The target is a flavin reductase-like domain protein from Streptomycetaceae. The site lies mostly on its beta strands, with neighbouring loops and a little helix at the margins.

Target sequence: MRLFPTGVALLCTGTGDKAVGMTINALMSVSLTPPRILVSVLNTARAHPVLSASRSFTVHLLSDRQTTTAGQFASREKPAGTALEDLVEQDVLPGALATLWCSVEEVFQGGDHSLFLSRVESIGHGEEDGEPLIFHRGALGTKQQ

Starting binder, an antibody Fv: VH: QVQLQESGPGLVKPSETLSLTCTVSGFSVSEIPLHWVRQAPGKGLEWLGVIYFTEDTQYNTPFTSRLTISVDTSKNQFSLKLSSVTAADTAVYYCARLSFAESSHWGQGTLVTVSS VL: EIVLTQSPDFQSVTPKEKVTITCRASQSVSFLLHWYQQKPDQSPKLLIKHADILESGIPSRFSGSGSGTDFTLTINSLEAEDAATYYCQQSRSDLYTFGQGTKLEIK

Co-folded model of the target and the binder:
């Protein structure tokens, strides 16, 4: 899988003190009508119980200017709660390529991950003309020519 | 503030086309699926259809031959056209955004009467 | 088409009592079942989403339960302002449907 490049996104779920986020690259487009995506979340991730209870989440498609954010939410020491909500409002929403607001429709077991089949209920636009953040060969970067 | 407001003629003659517009504010019609729902006097809610932000549509089965939902992004509006109306189409018509990840919002509704 | 059948169609209730309304789906809708309140001459208002999640601003006396085909809306300690018609609605199918409605009146 290291040879397969992917986009990178920030998944956020929960509100207030329970808000959590995590960096993901296991994202798949499933349907256009209605719009559906699939996300894979490790069963032991802090976001997993919050996502399972709230049954809603956001996905921020990260730009190549958001490498620091992607690294931060891939680590164990990351903003949560209202600090996460403030970061999203001030930095992530305007800087991301787009944001997807999603409602969970079905959950499948994929071994050590759960698969959340979800409807995209709205799209918010950010820096749509920006370059995507790419994960390839274990490293974050930008699209190569 | 998210708001939806229906507008259009309150009286339509049988066999003609019912045409309504929903004007939205606080969000873009291109960002979220938008729905039409109607309610005949004294009756329950009837879902008519949806337009997605891709502009693809889905219509309730009885209406597939008569219903058109469309969007005008430049005016931030979406519309309903229902052709060949009869007295059975007399109802309050609501536009709505039906979101379960965010908030749901309904217009105030507009009564359309089908009468000679 | 997924048909939602509510029970009862009508109920006359005393304030402070517990009220239960049921919704049965003709096929499984998982947890994709939502509850609305509609007062006379008003637009519907979402109360419960995803079977059991209370919408923001809705009083805690309202609760939902169920999954699959059988769902329940419960009002613990009914208040006079709860007199309304209640609808269930499913979003499992691309073609949304509503139940026929349950009208609650205060004795």

All structures and binding outcomes here come from computation, not measurement. Binder residues carry H: for the heavy chain or L: for the light chain, and target residues have no prefix. Numbering runs sequentially along each chain and follows no antibody scheme.

At the start, CDR-H1 and CDR-H3 meet the target strand at Glu121, Ser122 and Ile123, while CDR-H2 covers the loop from Thr33 to Pro35. The light chain faces a charged surface that includes Arg36, Arg55, Glu105, Glu106 and Arg119. Each mutant is compared with the baseline, meaning the best design so far.

Q: In CDR-L1, L:Ser30 only grazes Glu105. Does L:S30Y hurt predicted binding?

A: Yes, it hurts badly, and the starting design remains the baseline. The mutant cannot be placed reliably on the target, so its contacts are unknown. One possibility is that a broad, rigid ring fits poorly at this edge of the interface.

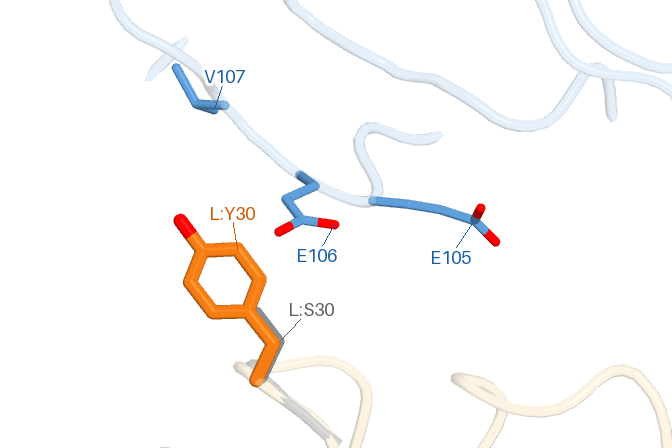
The L:S30Y swap near target Glu105, Glu106 and Val107, with the old side chain in gray, the new one in orange and target residues in blue. Each close-up shows one of several predicted models, with close polar atoms joined by dashes; the description keeps to bonds found in a majority of the models.

Q: H:Asp56, in CDR-H2, hydrogen-bonds to Thr33. Rate H:D56N for modelled binding: helps, hurts, or neutral?

A: It hurts, so aspartate stays. Asparagine keeps nearly the same shape but drops the negative charge and replaces an acceptor oxygen with a donor group. With no dependable structure for this mutant, it is unclear whether either change explains the loss.

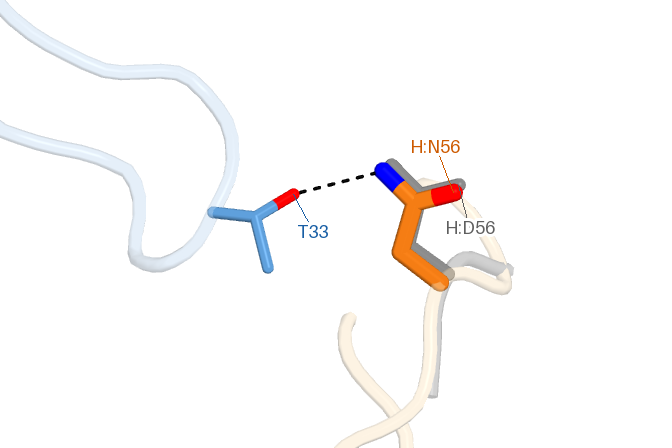
The H:D56N swap beside target Thr33.

Q: H:Ile32, in CDR-H1, rests against Glu121 and Ser122. Which tag fits the prediction for H:I32T: better, worse, or tie?

A: Better, and this mutant becomes the baseline. H:Thr32 still lies against Ser122 and now hydrogen-bonds to the backbone of Glu121. The backbone of H:Glu31 gains a bond to Ser122, while H:Glu102 loses its bond to that serine and H:Ala101 loses its packing against Glu121. Threonine is branched like isoleucine but carries a hydroxyl, which probably suits the exposed polar groups of this strand better than plain hydrocarbon does.

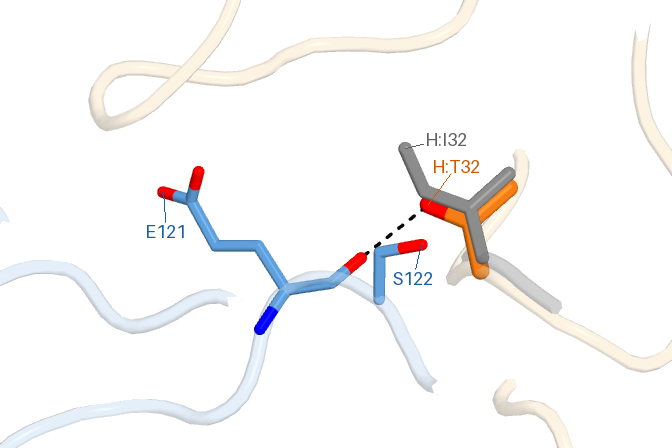
The H:I32T swap with target Glu121 and Ser122.

Q: L:Leu32, in CDR-L1, leans on Glu105. Is L:L32W expected to bind at least as well as the baseline?

A: No, it falls far short, and leucine is kept. No trustworthy arrangement of the complex emerges. Tryptophan's double ring may need more room than the space against Glu105 offers.

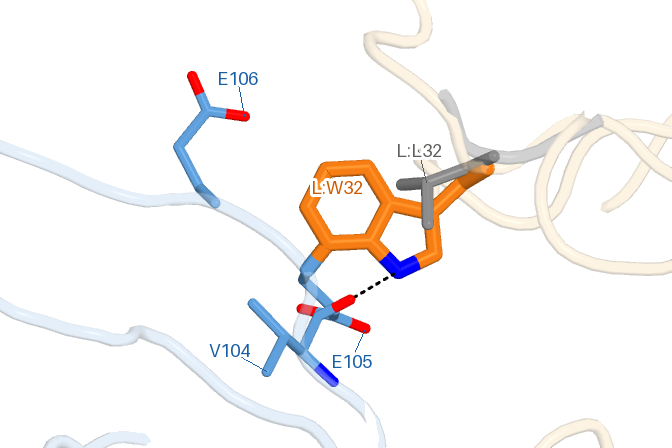
The L:L32W swap with target Val104, Glu105 and Glu106.

Q: L:L32Y replaces the same leucine against Glu105 with a single ring bearing a hydroxyl. Is this favourable or unfavourable for predicted binding?

A: Strongly unfavourable, and the baseline stands. Again the binding geometry is too uncertain to read. Since both aromatic swaps do so poorly, the position seems to prefer leucine's compact aliphatic shape, and an added hydroxyl does not appear to compensate.

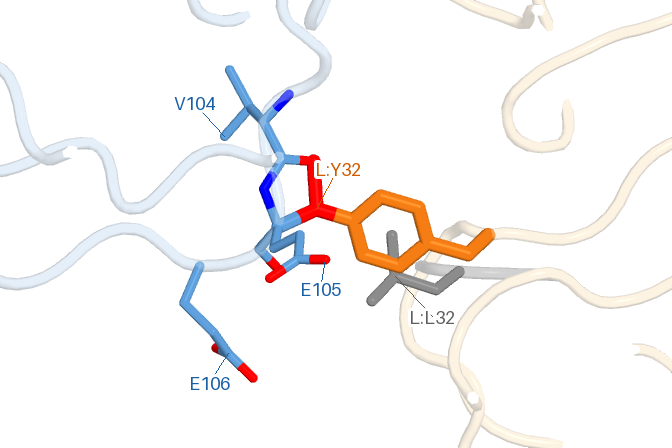
The L:L32Y swap with target Val104, Glu105 and Glu106.

Q: H:Arg97, at the base of CDR-H3, makes only marginal contact with Ser122. Categorise the computed effect of H:R97G: affinity-enhancing, affinity-reducing, or affinity-neutral.

A: It is predicted to be affinity-reducing, so arginine stays. Glycine has no lasting contact with the target, and the bond from the H:Glu31 backbone to Ser122 disappears. The arginine may support the surrounding loops, which a flexible glycine could loosen. A residue can matter even when it hardly reaches the target.

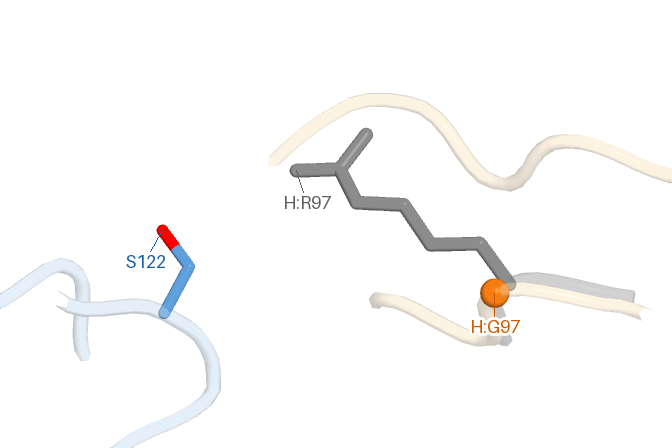
The H:R97G swap near target Ser122.

Q: In the current baseline, H:Asp56 both hydrogen-bonds to Thr33 and sits against it. Does H:D56E hurt modelled binding?

A: No, it is essentially unchanged, and the swap is not carried forward. The longer glutamate keeps the charge and still touches Thr33, but the hydrogen bond is gone. That bond therefore seems to contribute little.

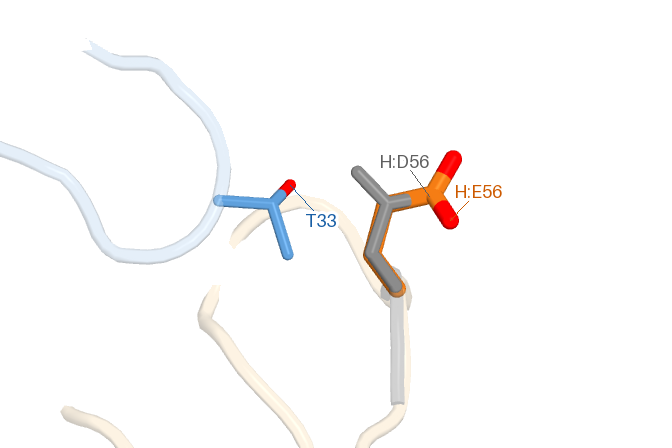
The H:D56E swap beside target Thr33.

Q: L:Asp94, in CDR-L3, lies against Pro34 and forms salt bridges with Arg36 and Arg119. Rate L:D94L for predicted binding: helps, hurts, or neutral?

A: It hurts, and aspartate is retained. Leucine keeps the Pro34 contact but cannot pair with either arginine. In the heavy chain, H:Glu31 also loses its backbone bond to Ser122, and H:Pro33 its packing against Glu121. The likely lesson is that this positive patch wants an acidic partner.

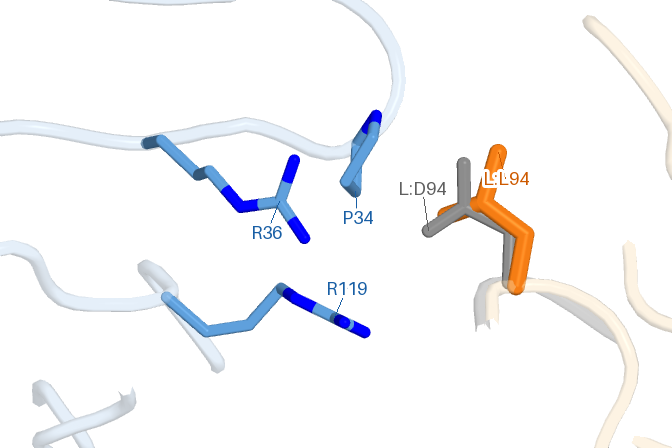
The L:D94L swap with target Pro34, Arg36 and Arg119.

Q: H:D56G removes the side chain with which H:Asp56 touches and hydrogen-bonds to Thr33. Tag the computed result: better, worse, or tie.

A: Tie, so the baseline keeps aspartate. Glycine only brushes Thr33, and H:Glu31 loses its backbone bond to Ser122. However, H:Thr54 gains a hydrogen bond to the backbone of Leu32, which may compensate. Neither the charge nor the side-chain bond at this position looks essential, so the poorer result with asparagine remains unexplained.

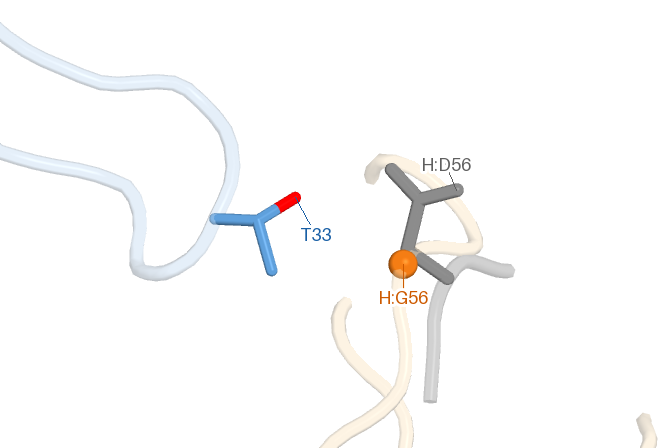
The H:D56G swap beside target Thr33.

Q: H:Ala101, in CDR-H3, nestles against Cys102 and Ser103 while its backbone hydrogen-bonds to Glu121. If the bar is predicted binding at least as good as the baseline's, does H:A101Y clear it?

A: Yes, it matches the baseline, though without displacing it. Tyrosine reaches Ser56, Phe57, Thr58, Trp101 and Glu121, but gives up alanine's interactions. Also lost are the bond from H:Ser99 to Glu121, the packing of H:Pro33 against Glu121, and the H:Glu31 backbone bond to Ser122. The wider contact surface plausibly just offsets the lost hydrogen bonding.

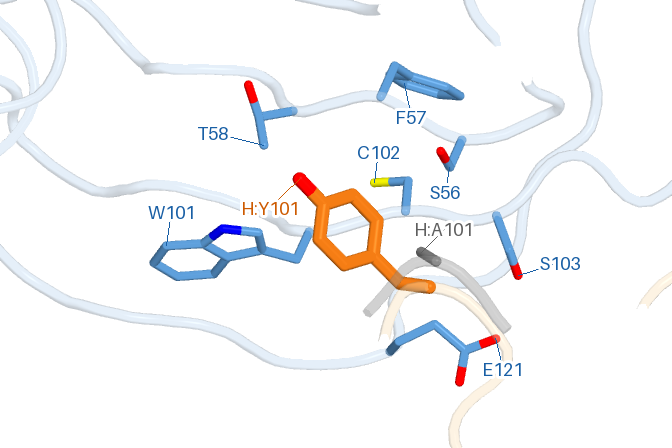
The H:A101Y swap among target Ser56, Phe57, Thr58, Trp101, Cys102, Ser103 and Glu121.

Q: H:Glu102, also in CDR-H3, lies against Trp101. Is H:E102Q favourable or unfavourable for modelled binding?

A: Favourable, and it joins H:I32T in the baseline. Glutamine keeps the Trp101 contact, and the H:Glu31 backbone bond to Ser122 is lost, so the contacts do not explain the gain. Removing a negative charge may help a loop that closes around the acidic Glu121.

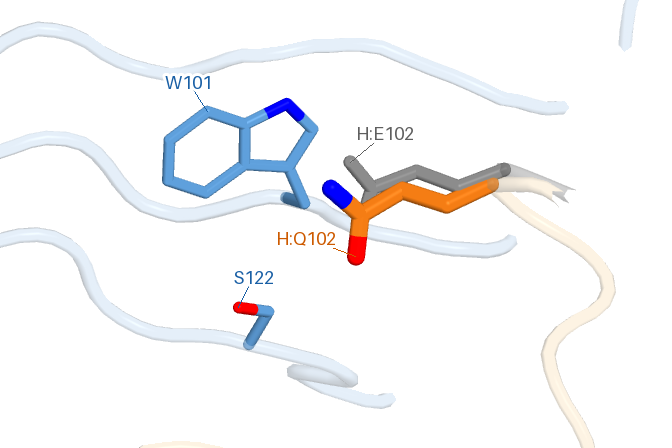
The H:E102Q swap with target Trp101 and Ser122.

Q: In this baseline, L:Ser30 has no consistent contact with the target. Categorise the prediction for L:S30M: affinity-enhancing, affinity-reducing, or affinity-neutral.

A: It is computed to be affinity-neutral, and serine stays. Methionine reaches Glu106, but a nonpolar chain against a charged surface residue probably earns little. Its tolerance here suggests that tyrosine's trouble lies in the bulky, stiff ring more than in length.

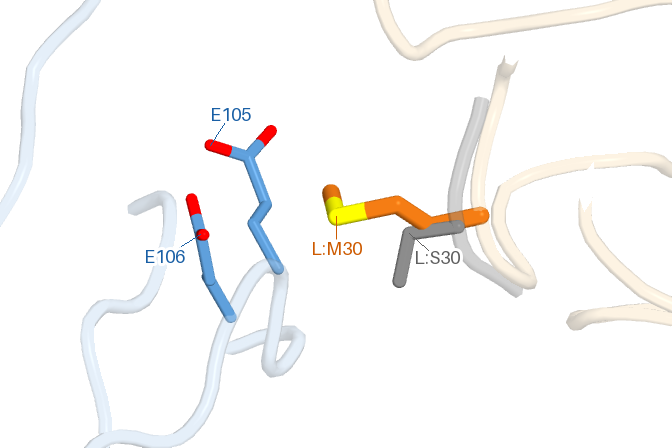
The L:S30M swap near target Glu105 and Glu106.

Q: H:Pro33, in CDR-H1, now only skims Glu121. Does H:P33S hurt predicted binding?

A: No, it helps greatly, and the mutant becomes the baseline. H:Ser33 forms a backbone-to-backbone hydrogen bond with Glu121. H:Thr32 gains a bond to Ser122, and H:Phe53 now presses against Glu121 and Ser122. Proline lacks a backbone NH and restricts the shape of a loop, so replacing it probably lets CDR-H1 pair more closely with the target strand. The benefit may owe more to losing proline than to gaining serine in particular.

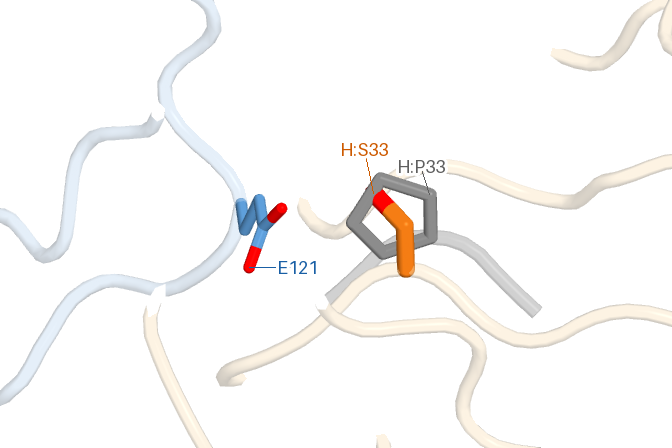
The H:P33S swap beside target Glu121.

Q: H:Ser30, earlier in CDR-H1, has a faint contact with Ile123. Rate H:S30G for computed binding: helps, hurts, or neutral?

A: Neutral, and serine is kept. Glycine makes no sustained contact with the target, which suggests that the light touch on Ile123 adds little.

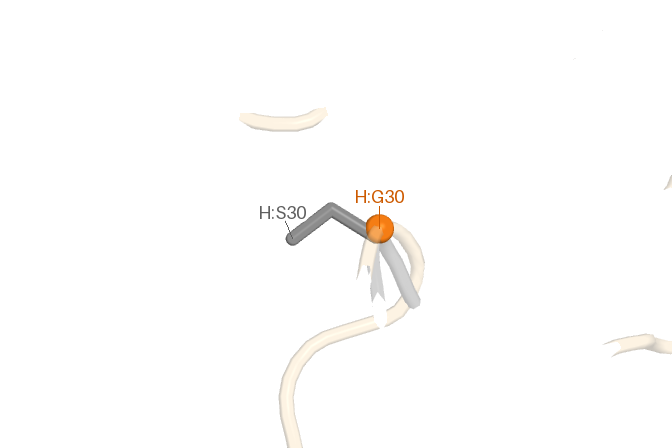
The H:S30G swap, with no target residue close enough to be drawn.

The best design overall is H:I32T + H:P33S + H:E102Q. It is predicted to bind far better than the starting antibody, and its interface is modelled with confidence.

Final sequence: VH: QVQLQESGPGLVKPSETLSLTCTVSGFSVSETSLHWVRQAPGKGLEWLGVIYFTEDTQYNTPFTSRLTISVDTSKNQFSLKLSSVTAADTAVYYCARLSFAQSSHWGQGTLVTVSS VL: EIVLTQSPDFQSVTPKEKVTITCRASQSVSFLLHWYQQKPDQSPKLLIKHADILESGIPSRFSGSGSGTDFTLTINSLEAEDAATYYCQQSRSDLYTFGQGTKLEIK

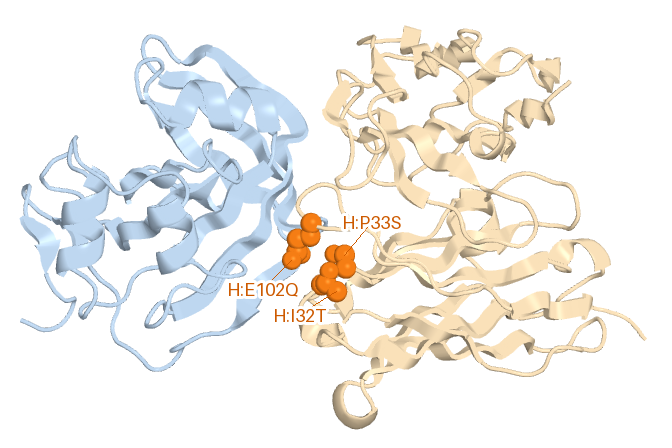
The whole final complex, with the target in pale blue, the binder in pale orange and the side chains that differ from the start as orange spheres.

Above all, the predictions favour a binder that hydrogen-bonds along the target strand from Glu121 to Ile123. In CDR-H1, the backbones of H:Glu31 and H:Ser33 pair with that strand, and the small, polar H:Thr32 bonds to Glu121 and Ser122. CDR-H3 holds Glu121 through H:Ser99 and the backbones of H:Phe100 and H:Ala101. Beside them, neutral H:Gln102 is preferred to glutamate. It rests on Trp101 and, in the final complex, also bonds to Ser122.

Around this core, the aromatic H:Tyr52 covers Thr33 to Pro35, and H:Phe53 spans Pro35 and the strand, though no swap tests either. In the light chain, the predictions favour an aliphatic L:Leu32 against Glu105 and an acidic L:Asp94, which keeps its salt bridge with Arg36 in the final complex. L:Phe31, L:His50, L:Asp52 and L:Ile53 surround Arg55 and are likewise untested.

The predictions argue against proline in place of H:Ser33, isoleucine in place of H:Thr32, aromatic rings in place of L:Ser30 or L:Leu32, and a nonpolar replacement for L:Asp94. They also disfavour glycine for H:Arg97 and asparagine for H:Asp56, although the latter position accepts glutamate or glycine. Reaching more target surface with a larger side chain brings no predicted gain in these mutants, whereas uncharged polar residues along the strand do.